# Substitutions in a minibinder for a Caenorhabditis tropicalis FBA_2 protein

Target, an FBA_2 domain-containing protein from Caenorhabditis tropicalis: MYMWTSNGFPIDELKYVLEKVEISKSFTLCLEKNDDFESGFVRFSMDELTIYQAFWITNETFLAMDCARIKMEGNKNLPIRDFVSQWLSSRNNRFEWLKMSRNWEQLDWNDGFEPMKWNPAIRGRNFQISPIHRVDCEKGIDFLREDGLLATVVQRYDLILFVVWHKRFQPEADNLDLDFW

Starting minibinder, 63 residues: MTLEEKIDLYDEADEAIQRNEDSSFELYPLFHQFEEYADKGEKMTDEEVKQLVADLKEAIAKQ

The site lay across several strands of the target and their adjoining loops. Binder helix 1 ran past target Ile132, His133, Lys99, Glu73 and Leu159, while helix 2 faced target Trp4, Cys30, Tyr52 and Lys71. All structures and binding effects here were model predictions, and experiments might show something different.

Each mutant carried one substitution in the best binder so far, called the incumbent, and was compared with it.

## The tip of helix 1 and the face of helix 2

The first mutant carried Leu3→Trp on the binder, and its predicted affinity decreased relative to the incumbent, the starting design. Leu3, near the beginning of helix 1, had only grazed target Pro131 and Ile132. The mutant could not be placed reliably on the target. The large indole ring may have fitted poorly beside this loop, but no contacts were available to confirm that.

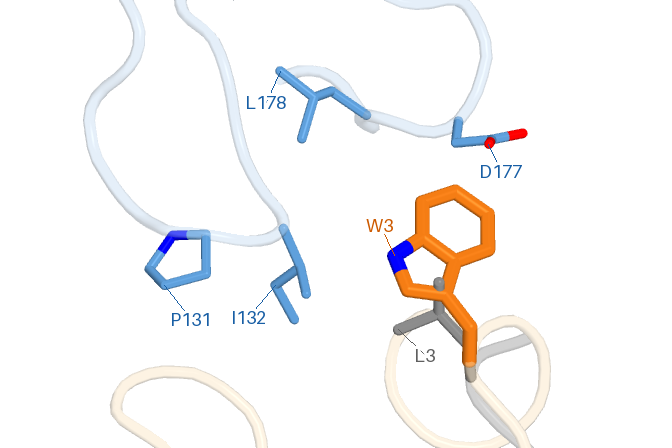
Leu3→Trp near target Pro131 and Ile132, with the old side chain in gray, the new one in orange and target residues in blue. In every panel, a dashed line is a polar contact in that particular model; some don't hold up in repeat predictions, and the text doesn't count them.

With Tyr28→Phe in helix 2, affinity was expected to stay put. Both rings rested against target Cys30, Tyr52 and Gln53. Phenylalanine is tyrosine without the hydroxyl, so that group apparently contributed little in this design. Tyr28 was kept.

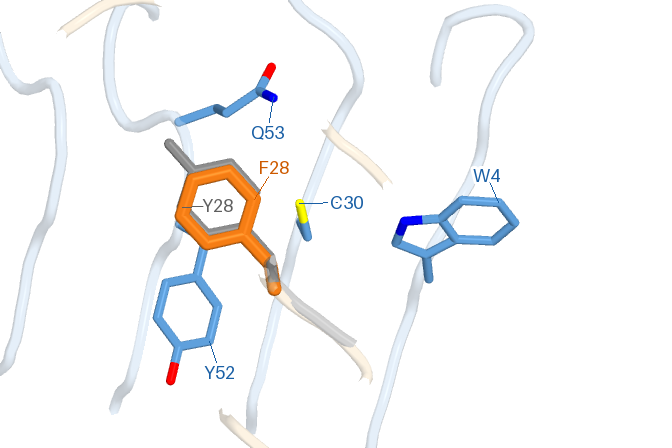
Tyr28→Phe beside target Trp4, Cys30, Tyr52 and Gln53.

Introduced into the incumbent, Phe25→Tyr produced no net change in predicted binding. Phe25, early in helix 2, had spread over target Trp4, Thr5, Ser6, Cys30, Leu31 and Glu32, whereas tyrosine packed only against Ser6. That so much contact could go without a penalty suggested that this patch added less than its size implied. Phe25 stayed.

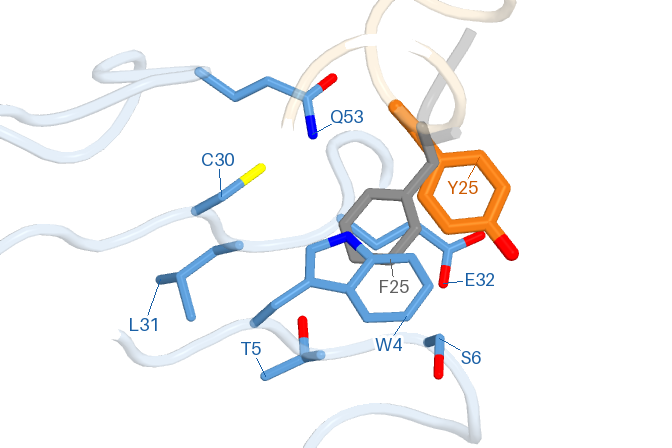
Phe25→Tyr near target Trp4, Ser6, Cys30 and Glu32.

Modelled binding after Glu35→Pro deteriorated sharply. Glu35, farther along helix 2, had formed a hydrogen bond with target Tyr52 and a salt bridge with target Lys71, and the mutant had no dependable bound structure. Proline removes the negative charge and also lacks the backbone NH that a helix needs, so either change could have been responsible.

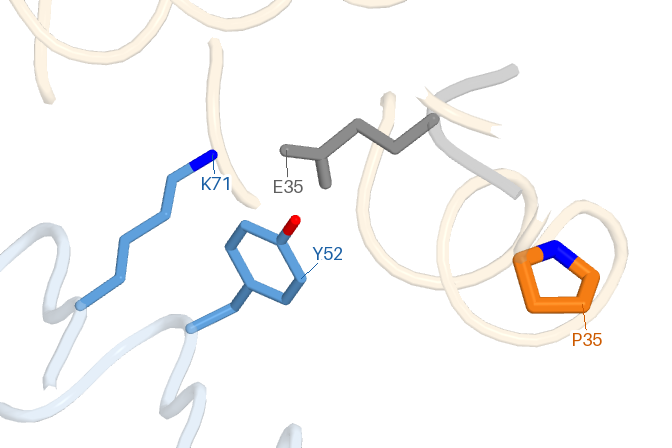
Glu35→Pro overlaid on the incumbent's pose, with target Tyr52 and Lys71.

After Phe25→Trp, the binder showed parity with the incumbent in computed affinity. Tryptophan covered the same target residues as phenylalanine, from Trp4 through Ser6 and from Cys30 through Glu32. There was evidently room for a larger ring but no reward for it, and the substitution was not adopted.

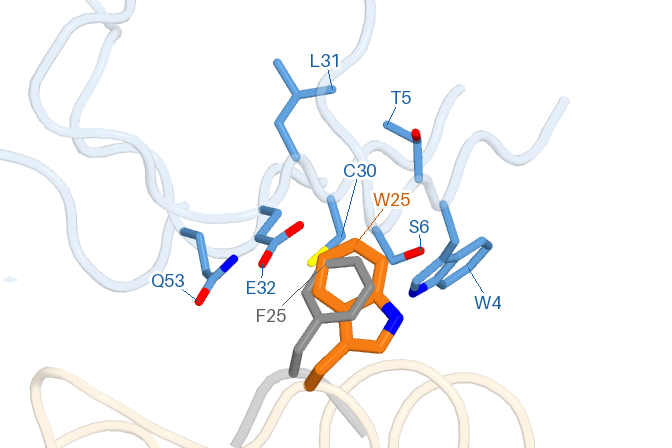
Phe25→Trp beside target Trp4, Thr5, Ser6, Cys30, Leu31 and Glu32.

## Along helix 1 and around the turn

Ile7→Lys, applied to helix 1, yielded a binder predicted to be looser. Ile7 had leaned against target Ile132, a pairing of branched hydrocarbon side chains that shields both from water. With lysine, the binding position became uncertain. A flexible, charged side chain was probably a poor partner for this nonpolar spot.

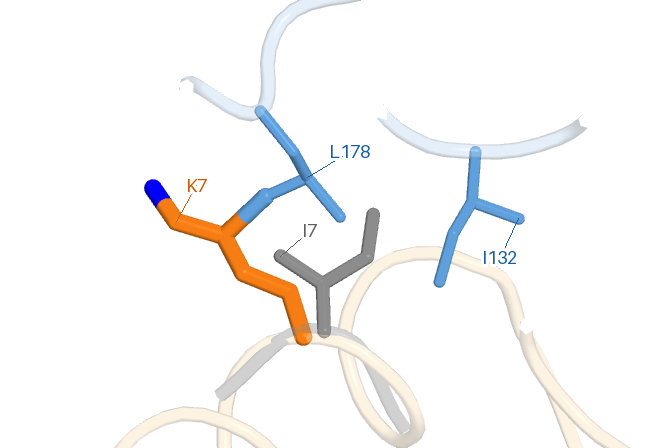
Ile7→Lys near target Ile132 and Leu178.

The next mutant carried Gln18→Glu, toward the end of helix 1, and its predicted affinity matched the incumbent's. Glutamine had packed against target Asp158 and Leu159. Glutamate instead formed a salt bridge with target Lys99, while binder Phe25 lost touch with target Leu31. The new charge pair may only have made up for the lost packing, and Gln18 remained.

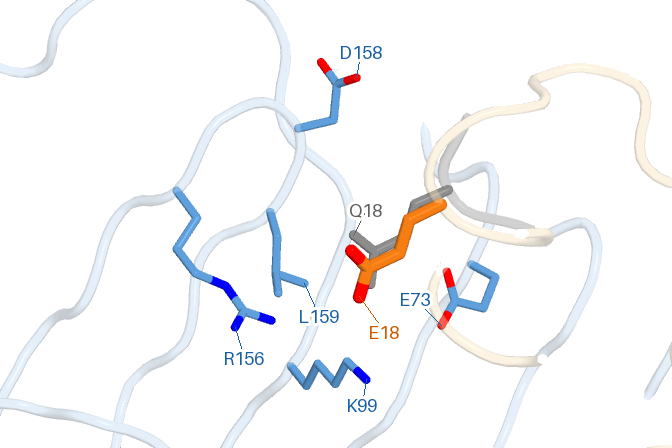
Gln18→Glu among target Glu73, Lys99, Asp158 and Leu159.

With Phe25→Asn, affinity was again expected to hold steady. The small amide gave up the ring's broad footprint and touched only target Glu32, to which it made a hydrogen bond. Since tyrosine, tryptophan and asparagine all fared about as well as phenylalanine, position 25 seemed to have little need for a particular size or for a ring. The incumbent was unchanged.

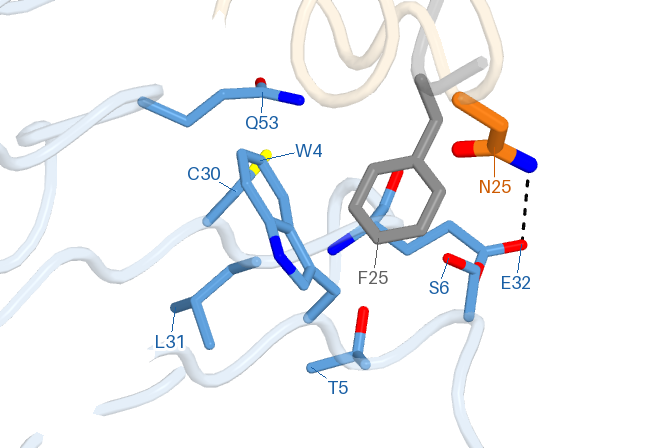
Phe25→Asn near target Trp4, Cys30 and Glu32.

Introduced into the incumbent, Ile17→Asn produced a loss in predicted binding. Ile17 in helix 1 had lain against target Glu73, and the mutant yielded no trustworthy complex. Asparagine offers less nonpolar surface and is less suited to a helix, so it may have weakened the packing or the helix itself. The old contact alone did not settle the cause.

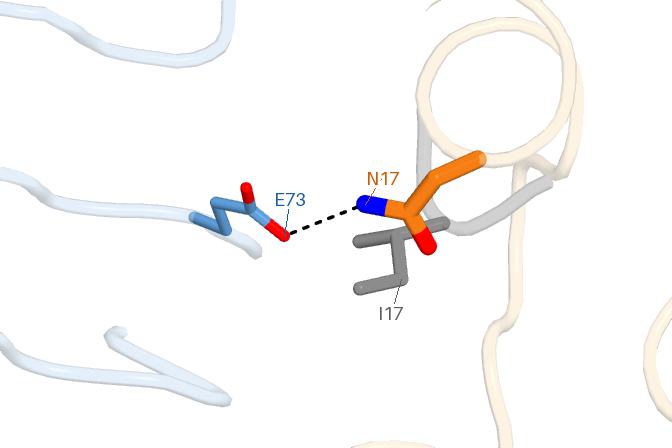
Ile17→Asn beside target Glu73.

Modelled binding after Gln18→Tyr improved greatly. Where glutamine had met target Asp158 and Leu159, tyrosine kept Leu159 and extended over target Glu73, Lys99 and Met100. A flat ring can lie along the hydrocarbon portions of such long side chains, which plausibly explained why it helped where glutamate had not.

Other contacts changed too. Binder Arg19 settled against target Tyr157, and binder Tyr28 gained packing and a hydrogen bond with target Glu73. Binder Asp14 also no longer sat close to the like charge of Glu73. The gain may have been spread over these adjustments, and this mutant became the incumbent.

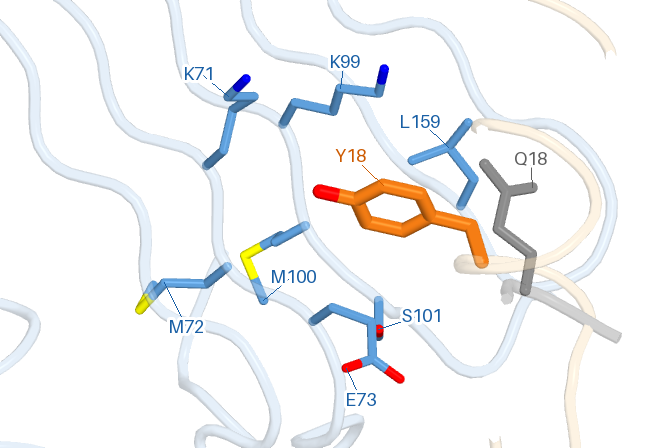
Gln18→Tyr among target Glu73, Lys99, Met100 and Leu159.

## The middle of helix 2 and the tip of helix 1

After Glu35→Lys, the binder showed a large loss in computed affinity relative to the Tyr18 incumbent. The hydrogen bond to target Tyr52 and the salt bridge to target Lys71 gave way to glancing contact with those residues. The binder also shifted, separating its Ile17, Arg19 and Asp39 from target Glu73, Tyr157 and Ser130, respectively. Replacing an attraction to Lys71 with a like charge was the likely cause.

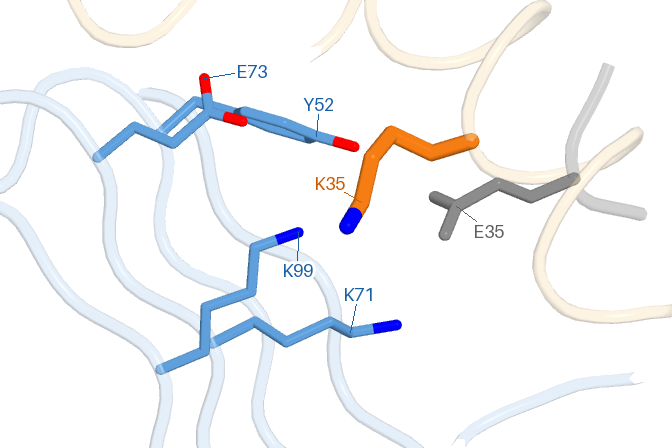
Glu35→Lys near target Tyr52, Lys71, Glu73 and Lys99.

Phe31→Tyr, applied to helix 2, yielded a binder predicted to be tighter. Phenylalanine had only brushed target Tyr52, and tyrosine brushed both Tyr52 and Glu73. Its hydroxyl might have suited these polar neighbors, but such faint contacts did not explain the gain.

Farther away, binder Glu4 formed a salt bridge with target Arg134, binder Ile7 packed against that arginine, and binder Tyr10 regained a hydrogen bond to target His133. Binder Ile17 lost target Glu73, and binder Asp39 lost target Ser130 and Ile132. The mutant, carrying both Tyr18 and Tyr31, became the incumbent.

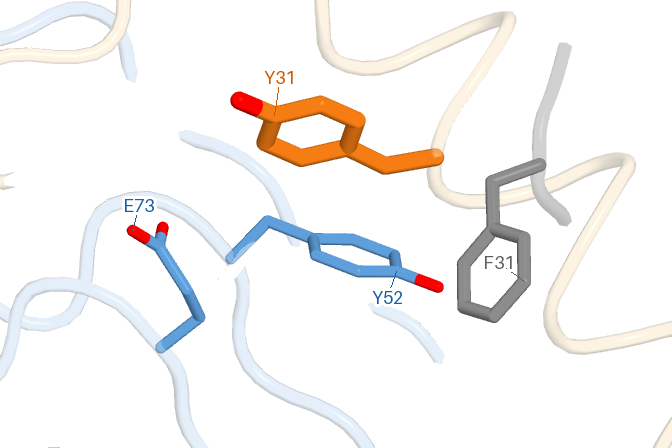
Phe31→Tyr beside target Tyr52 and Glu73.

Another mutant carried Glu4→Arg near the tip of helix 1, and its predicted affinity decreased. The salt bridge with target Arg134 disappeared, and the new arginine packed against target Leu178. Binder Tyr31 moved closer to target Tyr52, but binder Lys6 and Tyr37 lost target Ile132, and binder His32 lost target Tyr2. An acid appeared to suit the neighborhood of Arg134 better, so Glu4 stayed.

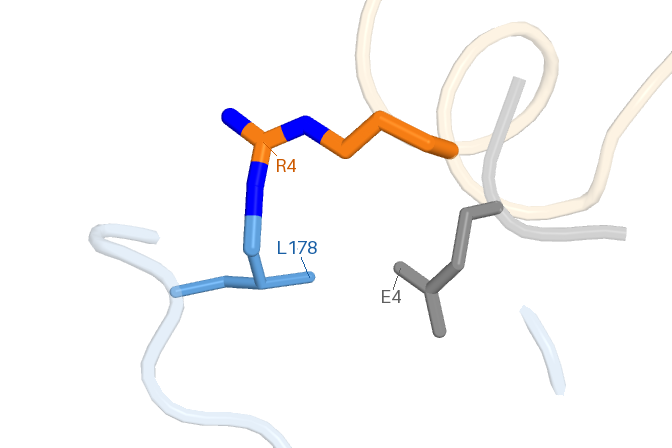
Glu4→Arg near target Leu178, with the earlier binder overlaid on the mutant's pose.

With Glu35→Asp, affinity was expected to fall. In this incumbent, Glu35 packed against target Lys71 and formed salt bridges with both Lys71 and Lys99. Aspartate, shorter by one methylene group, retained only the bridge to Lys71. Added packing by binder Ile17, Tyr18 and Tyr31 did not compensate, which suggested that reach mattered as well as charge.

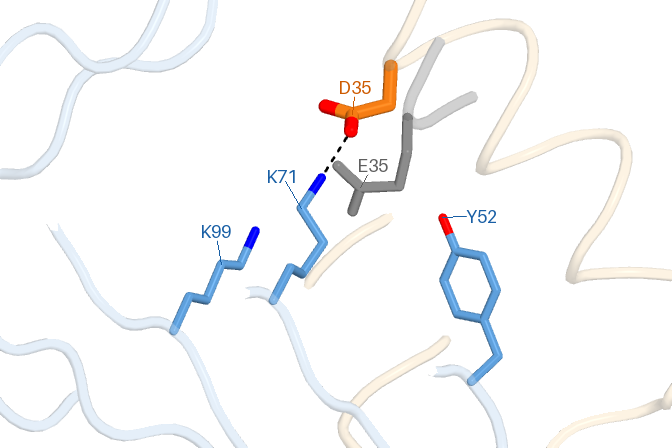
Glu35→Asp near target Tyr52, Lys71 and Lys99.

Introduced into the incumbent, Glu35→Arg produced a large loss in predicted binding. Arginine paired with target Glu73, but it gave up glutamate's bridges to the target lysines and brought a positive charge close to Lys99. Binder Tyr28 lost its hold on Glu73, and binder Lys6 left target Ile132. As with lysine, reversing the charge seemed to cost far more than any new contact returned.

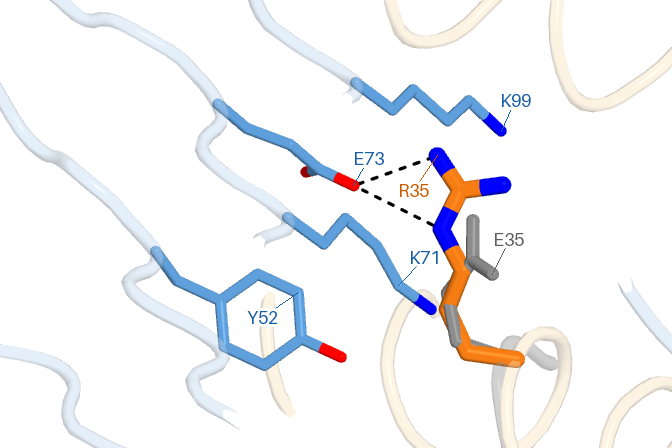
Glu35→Arg among target Tyr52, Lys71, Glu73 and Lys99.

## The whole interface

The best design carried Gln18→Tyr and Phe31→Tyr. It was predicted to bind far better than the starting design, and its interface was modelled with confidence.

Final sequence: MTLEEKIDLYDEADEAIYRNEDSSFELYPLYHQFEEYADKGEKMTDEEVKQLVADLKEAIAKQ

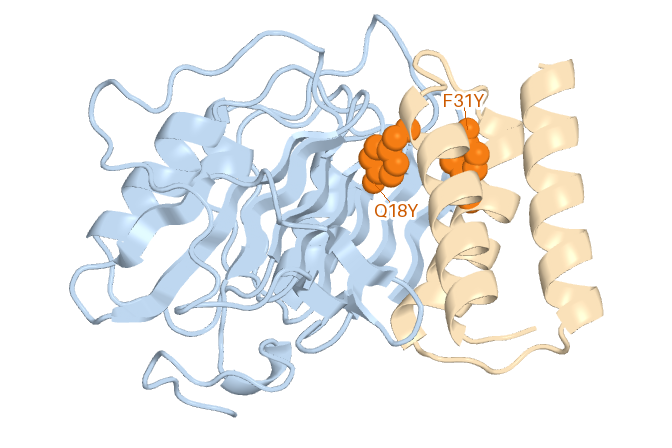
The final complex, with the target in pale blue, the binder in pale orange and the substituted Tyr18 and Tyr31 side chains as orange spheres.

The predictions favored a binder anchored around target Lys71, Glu73 and Lys99. Tyrosine at binder position 18 gave the largest gain, lying across target Glu73, Lys99, Met100, Ser101 and Leu159 and hydrogen bonding to the backbone of target Met72. Position 35 called for glutamate, apparently because it was both negative and long enough to reach Lys71 and Lys99. Tyrosine was also preferred at binder position 31, for less clear reasons.

Along helix 1, the models favored an acid at position 4 opposite target Arg134, nonpolar Ile7 against target Ile132, and isoleucine over asparagine at position 17. Position 25 tolerated every replacement tried. Tyr28 could spare its hydroxyl in the starting design, but that test preceded its hydrogen bond to target Glu73.

The predictions argued most strongly against proline or a positive charge at binder position 35. They also disfavored aspartate there, tryptophan at position 3, arginine at position 4 and lysine at position 7.